# A minibinder against deoxyribose-phosphate aldolase

The target was deoxyribose-phosphate aldolase from Enterobacteriaceae, although the sequence used may represent only part of the enzyme.

Target sequence: MTSKSRWQKPVRQSPTVQMKLTLCFPYRALMAGNEQVGFDLVKACKEACAAANVLLKVIIETGELKDEALIRKASEISIKAGADFIKTSTGKVAVNATPESARIMMEVIRDMGVEKTVGFKPAGGVRTAEDAQKYLAIADELFGG

Starting binder, 73 residues: MKLKIYVYYDGGSVEFVIIRPRGDSYFKIEFEFPGDNPEEVIEFIFSLNENNEIEILEFPDEEFRELYEEYAA

The predicted pose of the binder on its target:
């Protein structure tokens, strides 16, 4: 078994993949019924990202929203306001990405017709190829044909 | 499925951006691998390749590419 040393930090990121900045959607405001705060925040962040030629990734924190309707709404708001990726979780809460929450978010991408411009990130608990394959299979079902 | 993959470092993690083109459609999905060992990341990629056809479009650095190619040989 090899040593448990950390990898050396890279000198460069990706020359091909655009840098991304990450924003946490104000999910507590949404749970309290305020949709405008999330829209305004994402839009302002996207405008700053666009000016800097970087992409915006928005975390909605599905494990805190819990409810399908709230997960759909946070996803829709984020996309409408300019998110380039929508991401399930910070990874720092009790419940992170699940196949159920991932399907809800990817269905929003499909239903809004933005799969060519908006990407998806399931966060937390993806440690094996089997874990990743679950999410790939959902994406292939929704977008592959 | 046919997958095109970018592998890159982001803050001490390894990230994958995976693109699945199919006809006029495709999707972009990103994974973060919380690994301390490059060999484990390479094994993850090979395990993924068991059920998919994979093309690596970008390696995070030359050391990783050389190690990956050694495993593939």
């Amino acid at each position: 078994m090899t040593s448990k040393s950390r990898w050396q930090k890279p000198v460069r990121q990706s020359p091909t993949v655009q840098m991304k900045l990450t924003l946490c959607f104000p999910y507590r405001a949404l749970m309290a019924g305020n949709e405008q705060v999330g829209f305004d925040l994402v839009k302002a962040c996207k405008e700053a990202c666009a000016a800097a030629n970087v992409l915006l990734k928005v975390i909605i924190e599905t494990g805190e929203l819990k409810d399908e309707a709230l997960i759909r709404k946070a996803s829709e708001i984020s996309i409408k306001a300019g998110a380039d990726f929508i991401k399930t979780s910070t990874g720092k809460v009790a419940v992170n990405a699940t196949p159920e929450s991932a399907r809800i978010m990817m269905e929003v991408i499909r239903d809004m017709g933005v799969e060519k411009t908006v990407g998806f990130k399931p966060a937390g608990g993806v440690r094996t190829a089997e874990d990743a394959q679950k999410y790939l299979a959902i994406a292939d079902e929704l977008f592959g044909g | 499925m046919k997958l095109k993959i970018y592998v890159y470092y982001d803050g001490g993690s390894v990230e994958f951006v995976i693109i699945r083109p199919r006809g006029d459609s495709y999707f972009k999905i990103e994974f973060e691998f919380p690994g301390d060992n490059p060999e484990e990341v390479i094994e993850f990629i090979f395990s993924l390749n068991e059920n998919n056809e994979i093309e690596i479009l970008e390696f995070p650095d030359e050391e990783f590419r050389e190690l990956y190619e050694e495993y593939a040989a």

The site centred on the target's G119–K121 strand, which paired with the binder's third strand. Around it lay the target's basic K20 and K57, a loop including S14–V17, and a helical face bearing Y135, L136, D140 and F143.

All structures and binding outcomes were computed, and none was checked by experiment. Each variant was built on the running best, initially the starting binder.

## 1. E to Y at position 30

Binder E30, in the third strand, formed salt bridges with target K20 and K57, lay against K121 and shared a backbone hydrogen bond with F120. For this substitution, predicted binding to the target was lower.

Y30 kept the backbone bond and rested against target K20, F85 and K121, but the salt bridges disappeared. A neutral ring was probably a poor exchange for a carboxylate among lysines. E30 was retained.

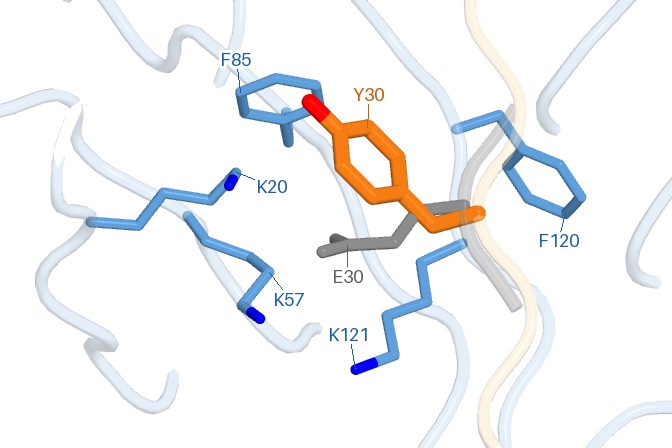
E to Y at position 30, with the old side chain gray, the new one orange, and target K20, K57, F85, F120 and K121 blue. Only one of the repeated predictions is pictured each time, with dashes for its possible hydrogen bonds; only those that persist from model to model count as bonds in the text.

## 2. Y to F at position 6, R to Y at position 20, F to L at position 27

Binder Y6 touched target T16 and V17, binder R20 paired with target D140, and binder F27 lay against target A139 and F143. After these strand substitutions, the predicted affinity was lower, and they were discarded.

F6 kept only target T16, Y20 replaced the salt bridge with hydrogen bonds and packing, and L27 met target I109 and F143. Binder I29 also lost its contacts. Weaker charge pairing or looser packing could have been responsible, but neither was isolated.

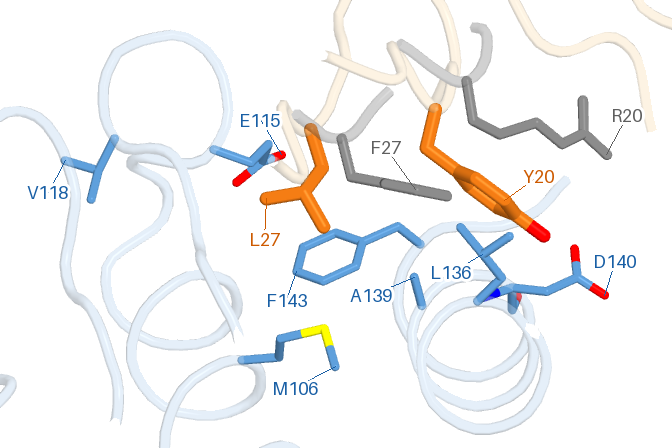
F to L at position 27 and R to Y at position 20, with target residues including L136, A139, D140 and F143.

## 3. P to G at position 38

Binder P38, in the first helix, had no lasting contact with the target. Introduced into the binder, glycine gave a predicted affinity that was severely compromised.

The variant could not be placed reliably on the target and was dropped. Lost side-chain contacts could not explain this; glycine's flexibility may have unsettled the fold supporting the interface.

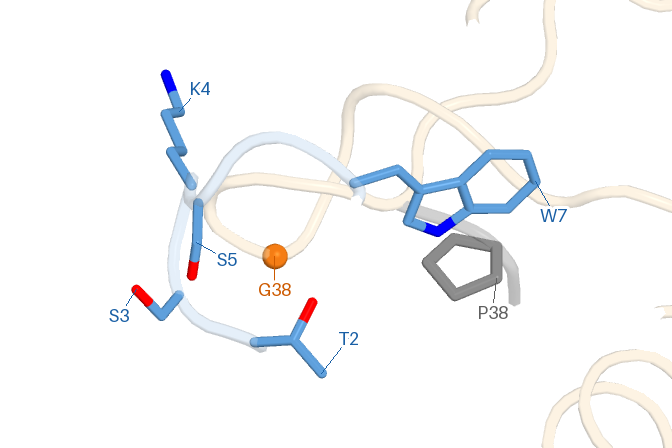
P to G at position 38, with the variant overlaid on the earlier pose and target T2, S3, K4, S5 and W7 shown.

## 4. S to R at position 25, K to P at position 28, E to D at position 32

Binder S25 grazed target E115 and F143. Binder K28 lay against target G119 and bonded to the F120 backbone, while binder E32 formed a salt bridge with target K121. In the model, the variant looked like neither a better nor a worse binder than the running best, and it was not adopted.

R25 reached target K116, although binder Y26 lost its hydrogen bond there. P28 added target F85 and kept the backbone bond, presumably through its carbonyl, since proline has no amide hydrogen. D32 preserved the salt bridge. The survival of the strand's main interactions may explain the tolerance.

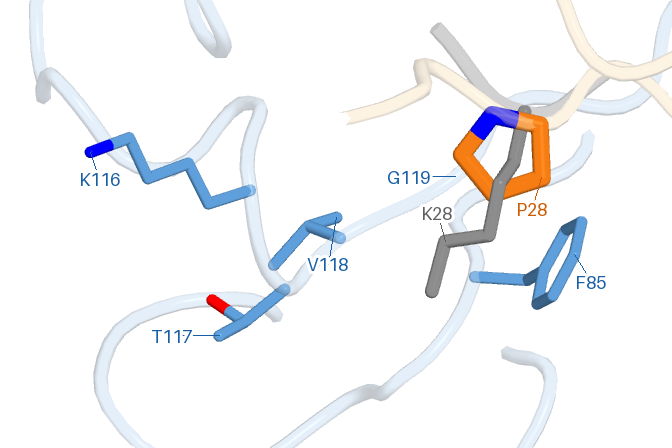
K to P at position 28, with target F85 and K116–G119.

## 5. K to F at position 28, I to L at position 29, P to Q at position 38

Binder K28 met target G119 and F120, binder I29 nestled against target F120, P122 and Y135, and binder P38 had no regular partner. Next to the running best, this variant was predicted to bind worse and was set aside.

F28 kept the backbone bond and touched target T16 and F85. L29 exchanged target P122 and Y135 for L136, while Q38 stayed out of contact. Altered strand packing or loss of the proline may have contributed.

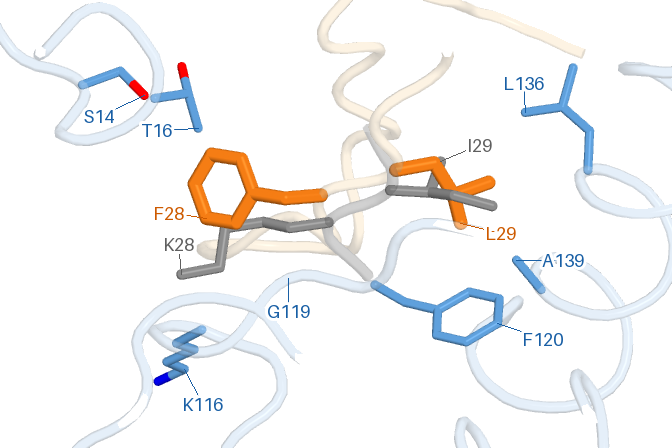
K to F at position 28 and I to L at position 29, with target residues including T16, G119, F120 and L136.

## 6. E to Q at position 58

Binder E58, in a loop, hydrogen-bonded to target S14 and T16 and rested against P15. For this substitution, computed binding was essentially steady, and E58 remained.

Q58 only brushed target P15 and T16, and binder Y8 lost contact with target S14. The glutamate's charge and hydrogen bonds apparently contributed little overall, as often happens where water competes for polar groups.

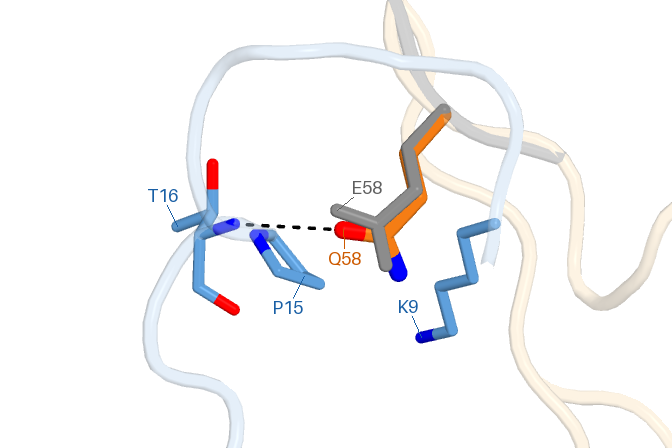
E to Q at position 58, with the old binder overlaid on the new pose and target K9, P15 and T16 shown.

## 7. K to R at position 2, V to L at position 17, A to L at position 72

Binder V17, in the second strand, scarcely reached target V17 and K20. Binder K2 and A72 made no persistent target contact. After these substitutions, the predicted affinity was higher, and the variant became the running best.

Binder L17 settled against target V17 and F85, while R2 and L72 stayed outside the interface. The binder's 22–26 loop also rearranged its contacts, with S25 meeting target G144 and Y26 meeting target E115, but hydrogen bonds to target K116 were lost. Leucine's longer reach toward a nonpolar patch was a plausible cause of the gain, although it was never tested alone.

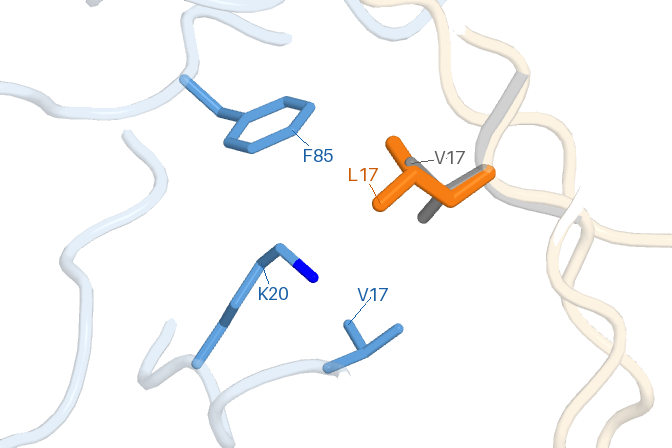
V to L at position 17, with target V17, K20 and F85.

## 8. M to Y at position 1, F to W at position 31, P to N at position 34

Binder M1 touched target L136 and D140, and binder P34 touched target R127. Binder F31 sat among target P122, V126, A132, Y135 and L136. Introduced together, the substitutions gave a modelled affinity that was greatly compromised, and none was kept.

No dependable bound arrangement emerged. Tryptophan may have been too large for the hydrophobic pocket, but the other substitutions could also have been responsible.

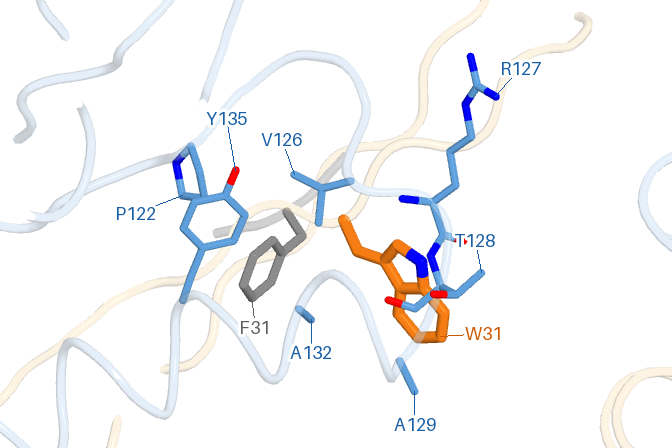
F to W at position 31, with target residues including P122, V126, A132 and Y135.

## 9. R to N at position 20

Binder R20, in the second strand, formed a salt bridge with target D140. The asparagine variant looked about equal to the running best in predicted binding and was not carried forward.

N20 hardly reached target D140, while binder K28 gained contact with target T117. The salt bridge seemed dispensable, making its loss a less likely explanation for variant 2.

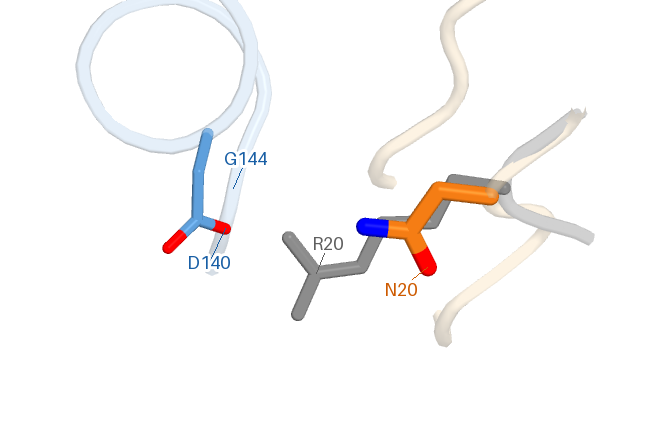
R to N at position 20, with target D140 and G144.

## 10. Y to M at position 6, E to Y at position 58, F to W at position 64

Binder Y6 lay against target T16 and V17, binder E58 engaged target S14–T16, and binder F64, in the second helix, touched target W7. Next to the running best, this variant was predicted to bind far worse and was rejected.

The binder shifted on the target. M6 made only glancing contact, W64 left target W7, and Y58 met target V17, which binder L17 no longer touched. Disrupted packing along this target loop probably contributed, though no single substitution could be blamed.

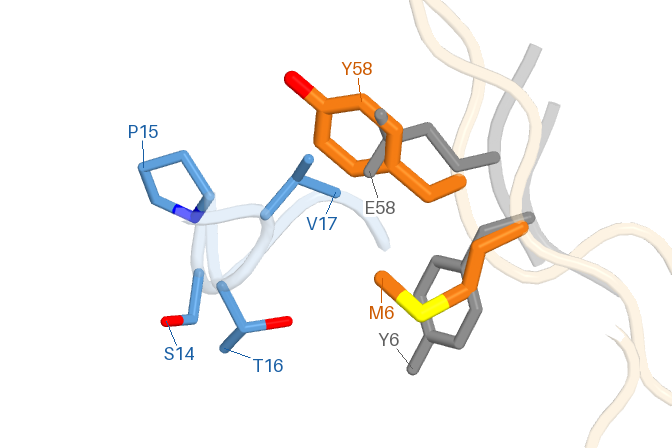
E to Y at position 58 and Y to M at position 6, with target S14–V17.

## 11. P to S at position 60

Binder P60, in a loop, only skimmed target R12. For this substitution, expected binding was lower, so proline stayed.

S60 remained peripheral, near target V11 and R12. Elsewhere, binder Y8, L17 and S25 lost contact with target S14, V17 and G144, respectively, although binder I29 regained packing. These scattered effects suggested that proline's rigidity helped position the binding surface.

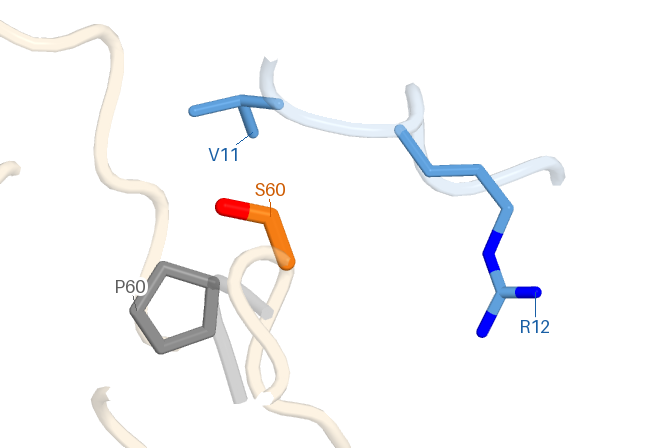
P to S at position 60, with target V11 and R12.

## 12. E to T at position 53

Binder E53, in the fourth strand, made no sustained target contact. After the substitution, the computed affinity was about the same, and the running best was unchanged.

T53 likewise stayed clear of the target, although binder K28 gained contact with target T117 and V118. Threonine generally suits strands and was probably easy to accommodate away from the interface.

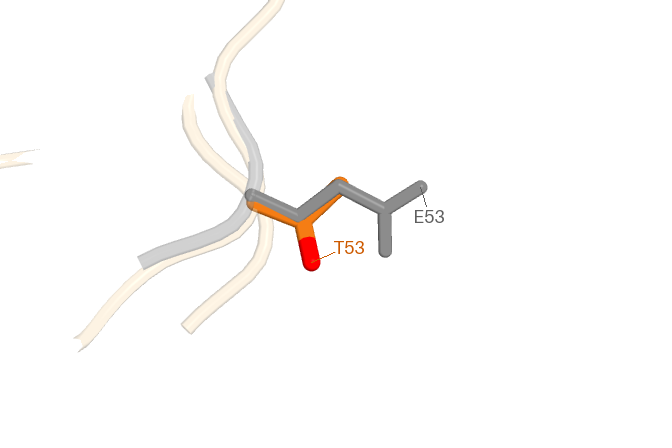
E to T at position 53, with no target residue near enough to show.

## 13. E to P at position 58

Binder E58 still hydrogen-bonded to target S14 and T16 and lay against P15. Introduced into this loop, proline gave a predicted affinity that was sharply compromised, and it was discarded.

P58 touched only target S14. Binder Y8 lost target S14, and binder L17 lost target V17. Because glutamine had shed the hydrogen bonds without an evident penalty, the likelier cause was proline's restriction of the backbone and its effect on nearby packing.

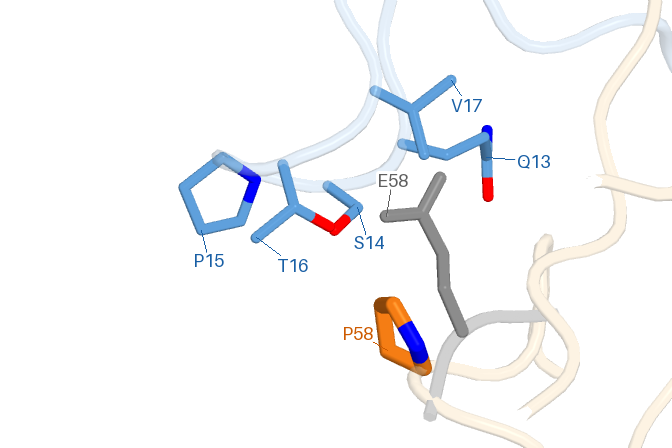
E to P at position 58, with target Q13–V17.

## 14. Y to R at position 9

Binder Y9, in the first strand, rested against target W7. In the prediction, the arginine variant looked like a better binder than the running best, and it took that place.

R9 merely grazed target R12, and binder P34 lost contact with target R127. The contacts did not explain the improvement.

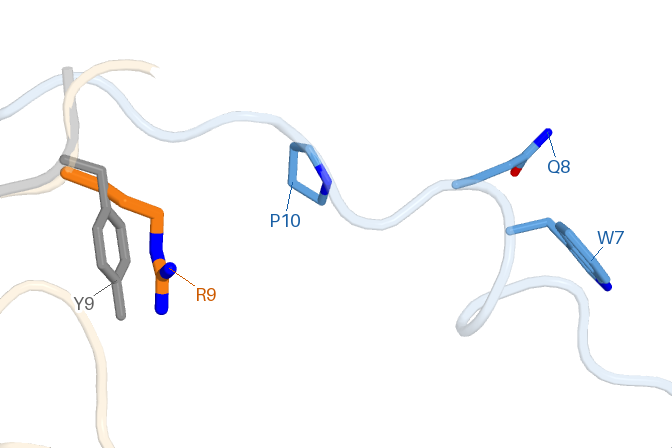
Y to R at position 9, with target W7, Q8 and P10.

## 15. Y to F at position 8, E to F at position 15, E to I at position 32

Binder Y8 touched target S14 and V17 and hydrogen-bonded to K20. Binder E15 formed a salt bridge with target K121, while binder E32 now only brushed target K121 and V126. Next to the running best, this variant bound worse in the model and was dropped.

F8 kept its packing but lost the hydrogen bond, and F15 and I32 made only marginal contact. Target K121 lost its salt bridges with binder E15 and E30. As in variant 1, depriving the target's lysines of polar partners was the likely cost, though individual contributions were unresolved.

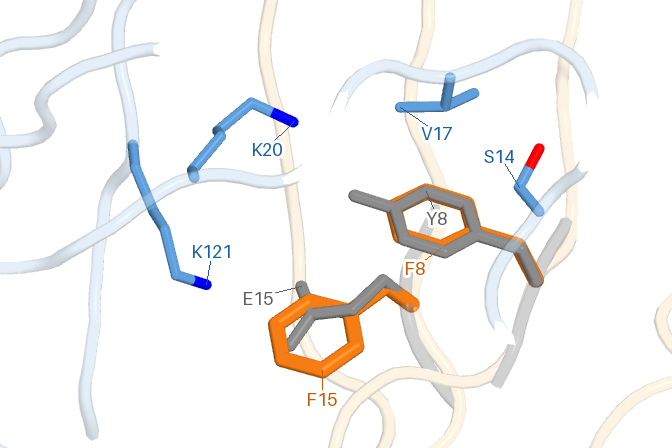
Y to F at position 8 and E to F at position 15, with target S14, V17, K20 and K121.

## 16. Y to E at position 26

Binder Y26, in the loop before the third strand, lay against target E115 and K116. For this substitution, predicted binding was lower, and tyrosine was retained.

E26 scarcely reached either residue, and neighbouring contacts rearranged. Glutamate lacked the ring's broad packing surface and may also have been repelled by target E115.

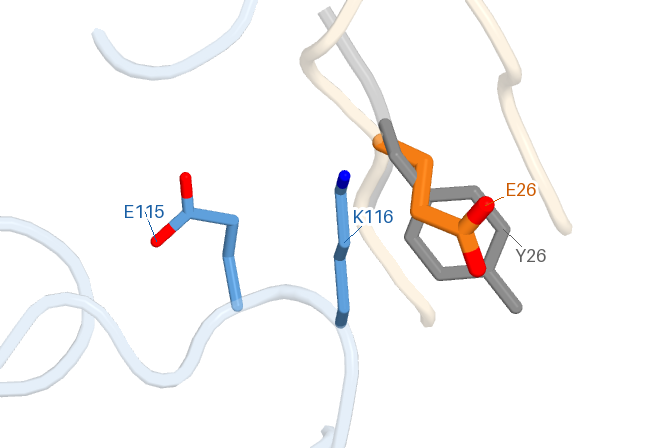
Y to E at position 26, with target E115 and K116.

## The final design and the target's preferences

Variant 14 was the best overall, with a confidently modelled interface and better predicted binding than the start. It carried K to R at position 2, Y to R at position 9, V to L at position 17 and A to L at position 72.

Final binder: MRLKIYVYRDGGSVEFLIIRPRGDSYFKIEFEFPGDNPEEVIEFIFSLNENNEIEILEFPDEEFRELYEEYLA

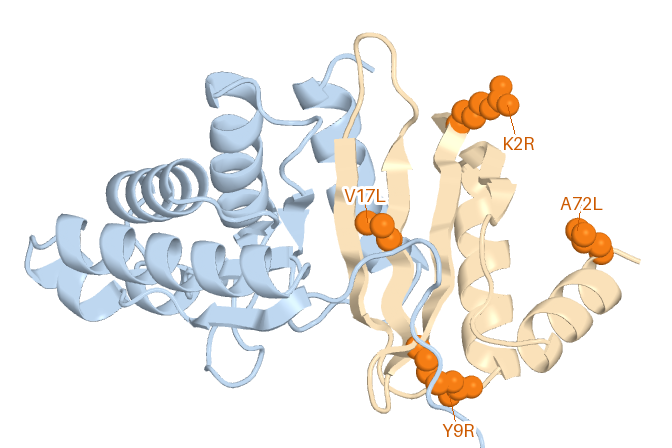
The final complex, with the target pale blue, the binder pale orange and side chains that differ from the start as orange spheres.

The predictions favored a binder whose third strand paired with target F120 through the backbone at positions 28 and 30, with polar partners facing target K20, K57 and K121. The clearest case was the acidic binder E30; support for E15 and the Y8 hydroxyl came only from combined substitutions.

Around this centre, the favored designs offered aromatic and nonpolar surfaces. Binder Y26 lay against target E115 and K116, binder F27 and F31 against the helical face, and binder Y6 and L17 against target V17. Of these, only Y26 was tested alone. Arginine was preferred to tyrosine at binder position 9 for no evident reason, while positions 20, 53 and 58 tolerated neutral polar replacements.

The predictions disfavored hydrophobic replacements for the acids facing the target's lysines, glutamate at binder position 26 and, less certainly, a larger ring at 31. They also penalized glycine at 38, serine at 60 and proline at 58, suggesting that backbone shape mattered even where a side chain contributed little to the interface.